Client: The target is dihydroneopterin aldolase from Chitinophagaceae.

Target sequence: MEAVMQIELQKIRLYGYHGFDAGEEIVGGEYEVNILTSYIPVDIVINKIEETIDYTVLLEVVKQRMERPTLLLETLATEIASEIIAKFSIVTAVEISIYKLHPPIENFQGSVGVTYKVKR

Starting binder: NSELSEEEKEEFKEALAELVKMFKELAKKSGDKKAKRVYKTLKVYLKNMELGYPYSKRQLKAIVKAVEKELKKLKEILAQQ

In silico complex, binder last:
């Protein structure tokens, strides 16, 4: 039997200054980031941090990349996923979603975002 | 604990509306293209707040801070014209 372990960070709330429009670059906005990482555990008993994915490192990767203003959400998503893959050799898949919450879109009470999925 | 009371939300909307009104006039006087785009964004935020769109306390504070910072820049631009 082969198992897959998934480590998730959900509803990470960050403030950022991403976007193409000058208003968004200056005013900023609220973002939600969700990350799901997958790996194949080497044992059914996991007792050590190096046998899993340290979610505090995942969070730090997200926080640091989201601090740098970026034109496209797609760029944020792909670069964060790439860094996670580079940092964790055991990771077999990453799924990341990034939502701009309450964007300044006229008559729109919602969120806009991207989802990026990648396998090793 | 990031939520504002209904009274606090109303006070915030009124304060933001005054700042945006001042920003509109200074942006118009300056002719600054970037300031006009910022005003358009602020107007949408204010309209959405009037429609009851639920902004977090953090986002509301950040919007006001950004408006105040940009107002200062506009006043400096106008002082040099």
């Amino acid at each position: 039997m082969e198992a897959v372990m998934q480590i998730e960070l959900q509803k990470i709330r960050l403030y950022g200054y991403h976007g193409f429009d000058a208003g968004e670059e200056i005013v900023g906005g609220e973002y939600e980031v969700n990350i799901l990482t997958s790996y194949i555990p080497v044992d059914i008993v996991i007792n050590k941090i190096e046998e899993t994915i340290d979610y505090t490192v995942l969070l730090e990767v997200v926080k640091q990349r989201m601090e740098r203003p970026t034109l496209l959400l797609e760029t944020l998503a792909t670069e964060i996923a790439s860094e996670i893959i580079a940092k964790f050799s055991i990771v077999t898949a990453v799924e990341i979603s990034i939502y701009k919450l309450h964007p300044p879109i006229e008559n729109f009470q919602g969120s806009v975002g991207v989802t990026y999925k990648v396998k090793r | 604990n990031s939520e504002l009371s209904e009274e606090e939300k109303e006070e915030f909307k009124e304060a933001l509306a005054e700042l945006v009104k001042m920003f509109k006039e200074l942006a118009k006087k300056s002719g600054d293209k970037k300031a006009k785009r910022v005003y358009k964004t602020l107007k949408v935020y204010l309209k959405n707040m009037e429609l009851g769109y639920p902004y977090s306390k953090r986002q509301l504070k950040a919007i006001v801070k950004a408006v105040e910072k940009e107002l200062k820049k506009l006043k400096e631009i106008l002082a040099q014209q």

Consultant: Every structure and every change in binding discussed here is a computed prediction, with nothing measured at the bench.

Client: The first trial is p.Val38Met + p.Leu51Ser + p.Tyr55Gln. In the binder's second helix, Val38 rests against target Ile26 and Leu51 grazes target Gln109, while Tyr55, in the following loop, lies against target His102. What happens?

Consultant: Predicted binding is about the same, so the starting design remains the running best. Met38 keeps the Ile26 contact, while Ser51 and Gln55 only brush target Asn107 and His102, respectively. Contacts come and go elsewhere, possibly offsetting one another.

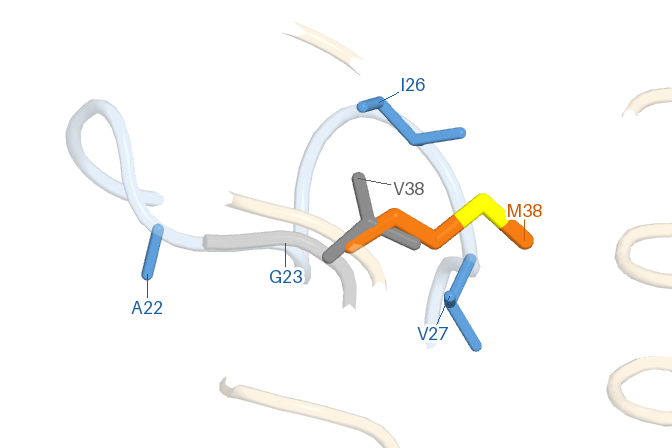
The p.Val38Met replacement near target Ile26 and Val27, with the old side chain gray, the new one orange and target residues blue. Here and below, any dashes link polar atoms that lie close in one sampled model; the text counts only contacts that most of the models share.

Client: What about p.Tyr45Gln? This second-helix tyrosine touches target Val27 and Pro104 and hydrogen-bonds to the backbone of Gly28.

Consultant: No real change is predicted, and Tyr45 stays. Glutamine gives up those contacts but hydrogen-bonds to the backbone of target His102, which may compensate.

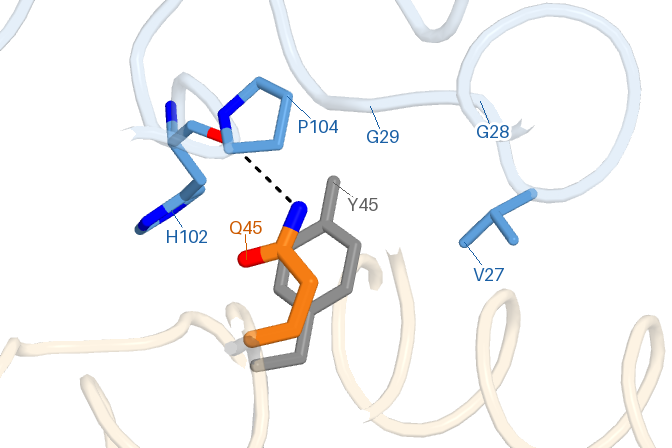
The p.Tyr45Gln replacement with target Val27, Gly28, His102 and Pro104.

Client: Binder Lys34, also in the second helix, leans on target Ile26. How does p.Lys34Val fare?

Consultant: It comes out level in the predictions and is not kept. The shorter valine only skims target Ala22 and Ile26, suggesting that the lysine's contact contributes little.

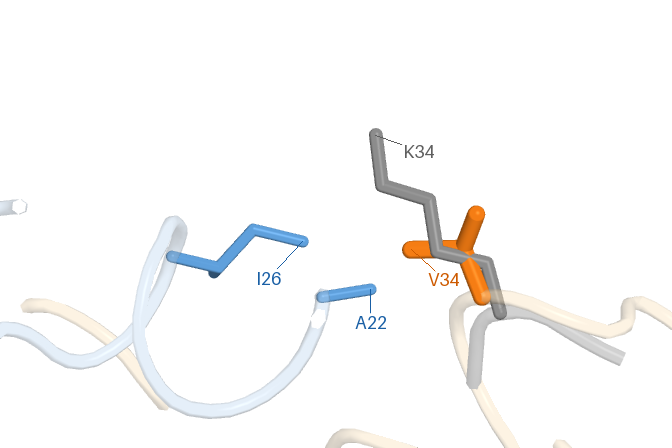
The p.Lys34Val replacement beside target Ala22 and Ile26.

Client: A turn along that helix, Arg37 sits against target Ala22. What does p.Arg37Lys do?

Consultant: Predicted binding holds steady, and Arg37 remains. Lysine keeps the positive charge but hardly reaches Ala22. Binder Val38 now touches that residue, perhaps making up the difference.

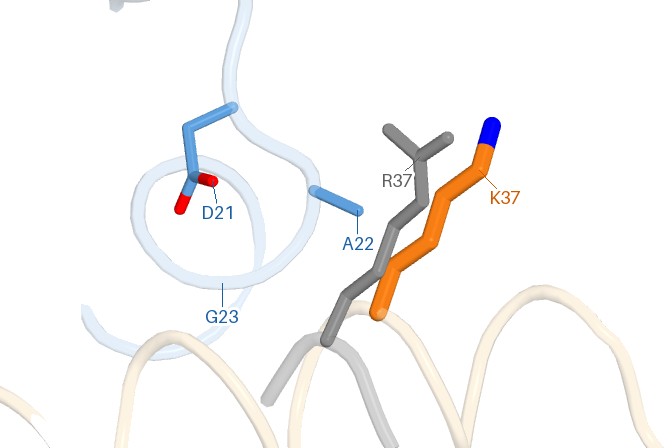
The p.Arg37Lys replacement near target Asp21, Ala22 and Gly23.

Client: In the binder's third helix, Arg58 forms a salt bridge with target Glu30, touches Leu14 and hydrogen-bonds to the backbone of Arg13. And with p.Arg58Phe?

Consultant: There is neither a predicted gain nor a loss, so it is set aside. Phenylalanine lies against target Tyr15 and Glu30. Nonpolar contact can apparently stand in for the salt bridge, which may be worth little if exposed to water.

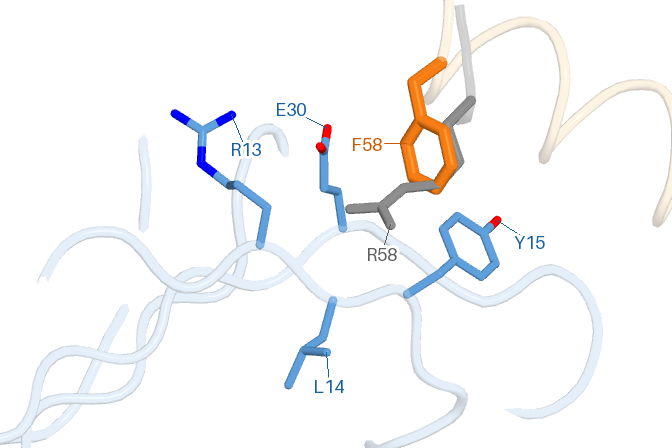
The p.Arg58Phe replacement with target Arg13, Leu14, Tyr15 and Glu30.

Client: Further along that helix, Glu70 rests on target Ile26. What comes of p.Glu70Asp?

Consultant: A predicted loss, so Glu70 stays. The binder can no longer be placed reliably, which leaves no new contacts to interpret. Aspartate is one carbon shorter and less suited to helices, so it may offer Ile26 less nonpolar surface or unsettle the helix.

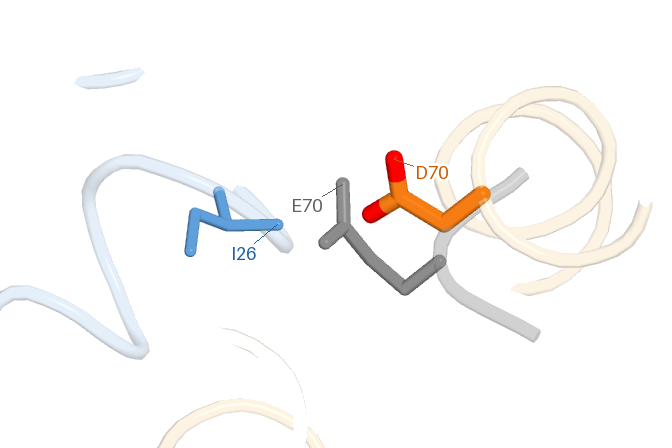
The p.Glu70Asp replacement and target Ile26.

Client: Back in the binder's loop, Tyr55 lies against target His102. How does p.Tyr55His compare?

Consultant: The prediction is essentially unchanged, as is the running best. Histidine makes only glancing contact with His102, and binder Pro54 picks up target Gln109. As the earlier glutamine also suggests, a tyrosine ring seems dispensable here.

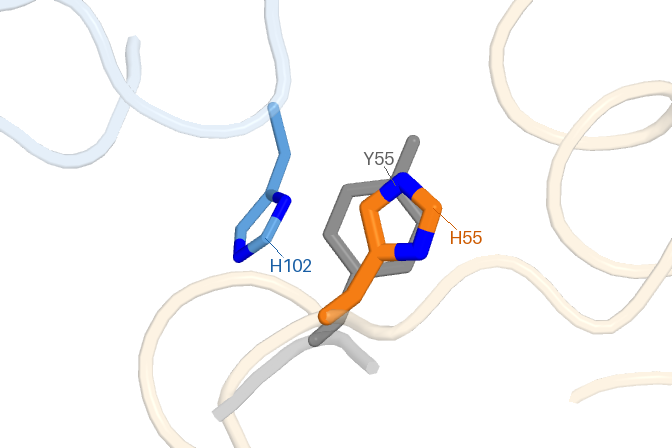
The p.Tyr55His replacement beside target His102.

Client: Next is p.Val44Gln + p.Tyr53Asn + p.Pro54Thr. Second-helix Val44 touches target Pro104 and Ile105. In the loop, Tyr53 contacts target His102 and Gln109, with hydrogen bonds to His102 and the Gly110 backbone, while Pro54's backbone bonds to His102.

Consultant: Together they make no appreciable predicted difference, and none is kept. Gln44 adds target Glu106 to its neighbors, Asn53 keeps its partners without the hydrogen bonds, and Thr54 preserves the backbone bond. The tyrosine's bonds may be expendable, though the other replacements could mask a cost.

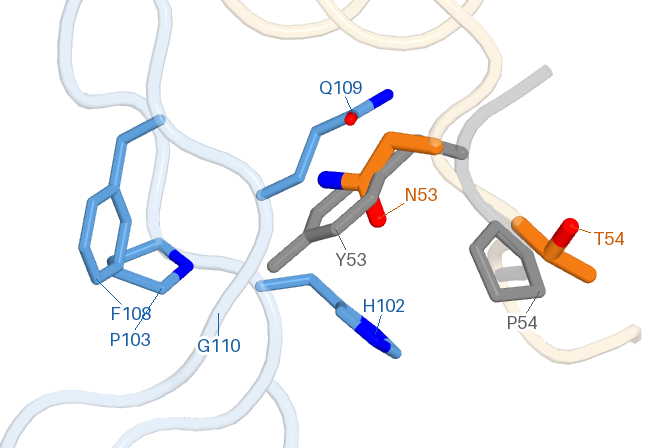
The p.Tyr53Asn and p.Pro54Thr replacements near target His102, Gln109 and Gly110.

Client: Leu42, in the binder's second helix, nestles against target Val27. What about p.Leu42Tyr?

Consultant: That brings a predicted loss and is dropped. No dependable bound arrangement emerges, so the reason is a guess: a large ring with a polar tip may not fit where leucine meets the small, nonpolar valine.

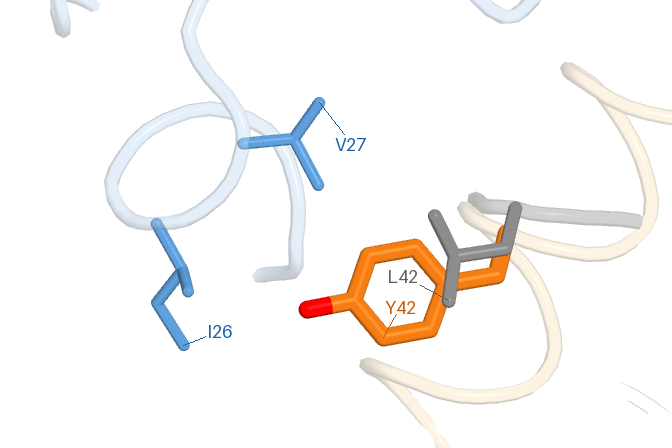
The p.Leu42Tyr replacement with target Ile26 and Val27.

Client: And p.Leu51Pro, at the end of that helix, where leucine just grazes target Gln109?

Consultant: Predicted binding hardly moves, and Leu51 stays. Proline has no consistent target contact, although binder Asn48 gains hydrogen bonds to target Phe108 and Gln109. A helix end probably tolerates proline better than its middle would.

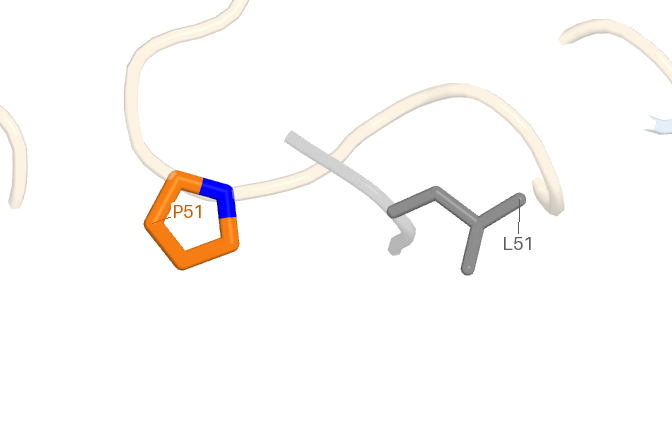
The p.Leu51Pro replacement, with the old binder laid onto the new pose and no target residue close enough to draw.

Client: Consider p.Lys34Arg + p.Lys47Asn + p.Glu70Tyr. Binder Lys34 and Glu70 both touch target Ile26, and second-helix Lys47 brushes target Glu106 and Asn107.

Consultant: The set is a predicted tie and is not adopted. Arg34 adds a salt bridge to target Glu25, Asn47 skims Glu106, and both Arg34 and Tyr70 touch Ile26. Binder Tyr45, however, loses its hold on target Val27 and Gly28. Given the aspartate result, reach may matter more than charge at position 70.

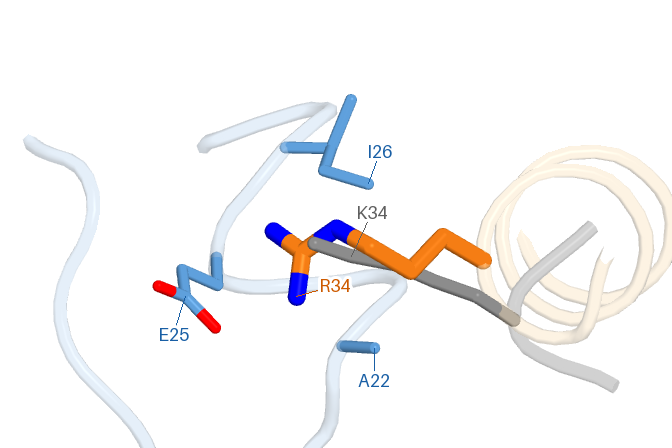
The p.Lys34Arg replacement near target Ala22, Glu25 and Ile26.

Client: Ala62, in the binder's third helix, sits against target Tyr15. What does p.Ala62Gly do?

Consultant: It gives a predicted gain and becomes the running best. Glycine only lightly touches target Tyr15 and Val27, but binder Arg58 now lies against target Glu30, and binder Gln59 gains contact with Gly29 and a hydrogen bond to the Glu30 backbone. Glycine usually weakens a helix, yet removing the methyl group may let this one settle more snugly on the target.

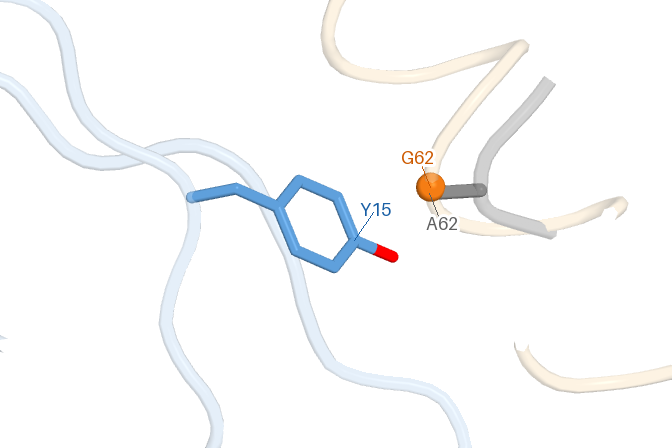
The p.Ala62Gly replacement facing target Tyr15.

Client: With Gly62 in place, third-helix Gln59 touches target Gly29 and Glu30 and bonds to the Glu30 backbone. How does p.Gln59Tyr turn out?

Consultant: The predicted loss is large, so Gln59 stays. Tyrosine touches target Tyr15, Gly29, Glu30 and His102, trading the Glu30 backbone bond for one to the His102 backbone. Binder Arg37 also loses a salt bridge to target Asp21. The ring may be too bulky or the original bond valuable, but the contacts alone do not explain so steep a drop.

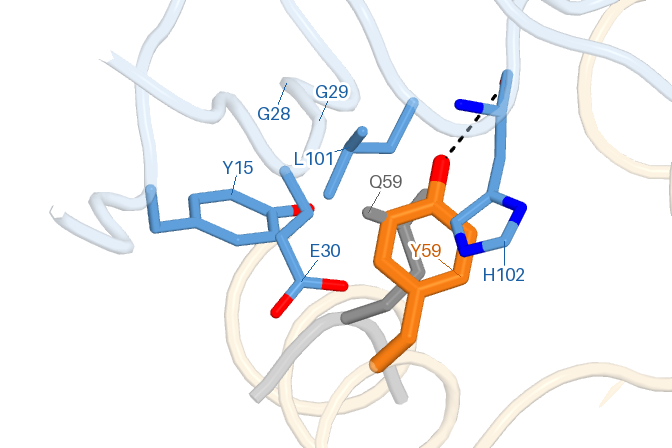
The p.Gln59Tyr replacement among target Tyr15, Gly29, Glu30 and His102.

Client: In the running best, loop residue Tyr53 touches target Phe108 and Gln109 and hydrogen-bonds to the Phe108 backbone. What about p.Tyr53Ile?

Consultant: Here there is a predicted gain, and Ile53 joins Gly62 in the running best. Isoleucine cannot make that bond, but it contacts target His102, Asn107, Phe108 and Gln109. Binder Leu51 now meets target Asn107 too, and binder Asn48 bonds to that residue's backbone. A compact, nonpolar side chain probably fits this target loop more closely, whereas polar asparagine showed no benefit in its earlier combination.

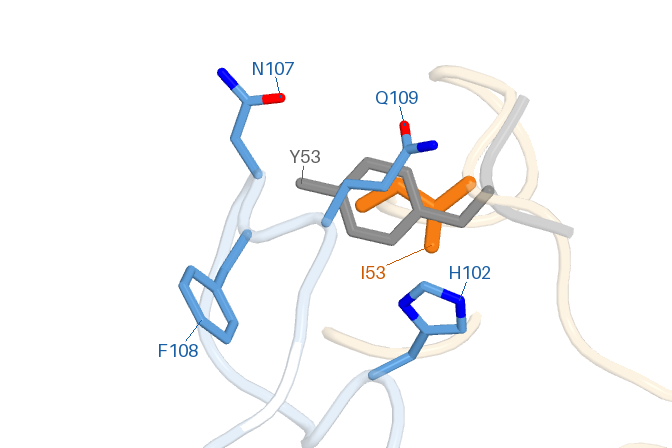
The p.Tyr53Ile replacement with target His102, Asn107, Phe108 and Gln109.

Client: Now p.Tyr55Met + p.Arg58Met + p.Ile63Leu. Binder Tyr55 touches target His102 and bonds to its backbone. Arg58 spans target Arg13, Leu14, Tyr15 and Glu30, with a salt bridge to Glu30. Third-helix Ile63 brushes target Tyr15 and Val27.

Consultant: The combination yields a predicted gain, and all three enter the running best. Met55 and Met58 keep their predecessors' neighbors without the hydrogen bond or salt bridge, and Leu63 touches as lightly as isoleucine did. Binder Tyr45 shifts from target Val27 and Gly28 to His102. Flexible, nonpolar methionines may mold well to these surfaces, but no single replacement can be credited.

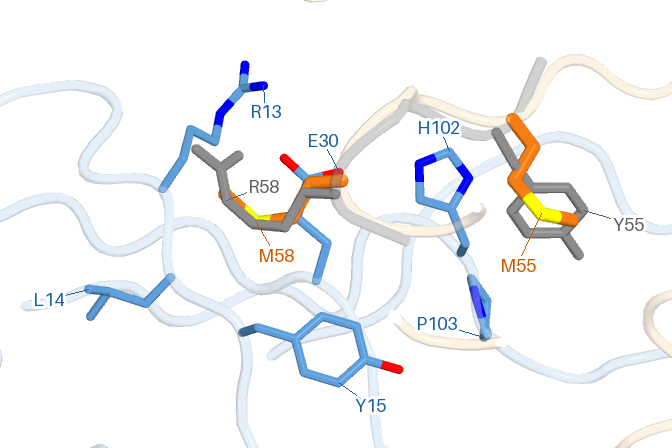
The p.Arg58Met and p.Tyr55Met replacements with target Arg13, Leu14, Tyr15, Glu30 and His102.

Client: Binder Gly62 lightly touches target Tyr15 and Val27. What happens with p.Gly62Val?

Consultant: A large predicted loss follows, and glycine stays. Valine presses against Tyr15, while binder Leu42 loses target Val27 and binder Met58 loses target Arg13 and Leu14. The branched side chain probably props the helix away from the target, consistent with glycine also outdoing alanine.

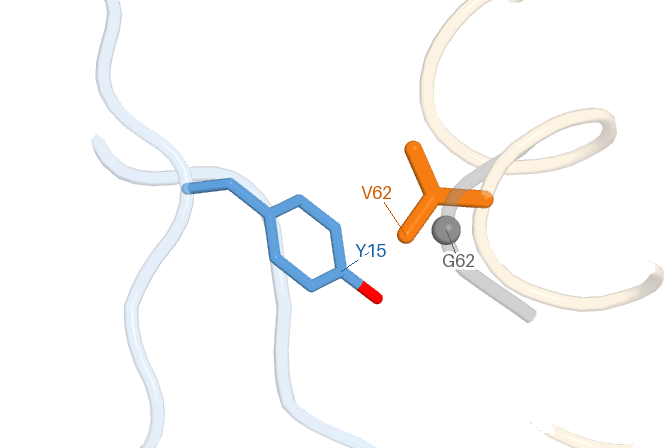
The p.Gly62Val replacement facing target Tyr15.

Client: Which design is best overall?

Consultant: The one carrying p.Tyr53Ile + p.Tyr55Met + p.Arg58Met + p.Ala62Gly + p.Ile63Leu. It shows a large predicted gain over the start, and its interface is modelled with confidence.

Final binder: NSELSEEEKEEFKEALAELVKMFKELAKKSGDKKAKRVYKTLKVYLKNMELGIPMSKMQLKGLVKAVEKELKKLKEILAQQ

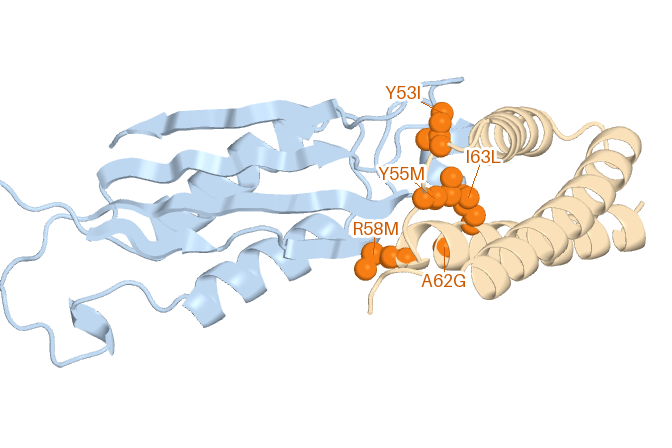
The whole final complex, with the target pale blue, the binder pale orange and side chains that differ from the start as orange spheres.

Client: So what does this target want from a binder?

Consultant: The predictions favor a close fit in three areas. At target Ile26 and Val27, binder Val38, Thr41, Leu42, Ala66 and Glu70 supply the contact. A medium-sized nonpolar residue suits position 42, and position 70 seems to need some reach.

Along target Arg13 to Tyr15 and Gly29 to Glu30, the predictions favor glycine at binder position 62 and glutamine at 59, where it can bond to the target backbone. Position 58 accepts an uncharged side chain such as methionine.

Against the target loop from His102 to Gln109, they favor compact, nonpolar isoleucine at binder position 53, alongside contacts from Val44, Tyr45 and Met55 and hydrogen bonds from Asn48 and Ser56. Binder positions 34, 37, 51 and 55 appear tolerant of change.

The replacements to avoid are tyrosine at 42, aspartate at 70 and especially tyrosine at 59 or valine at 62. On this surface, added contacts are no promise of a predicted gain, and leaving room can matter more.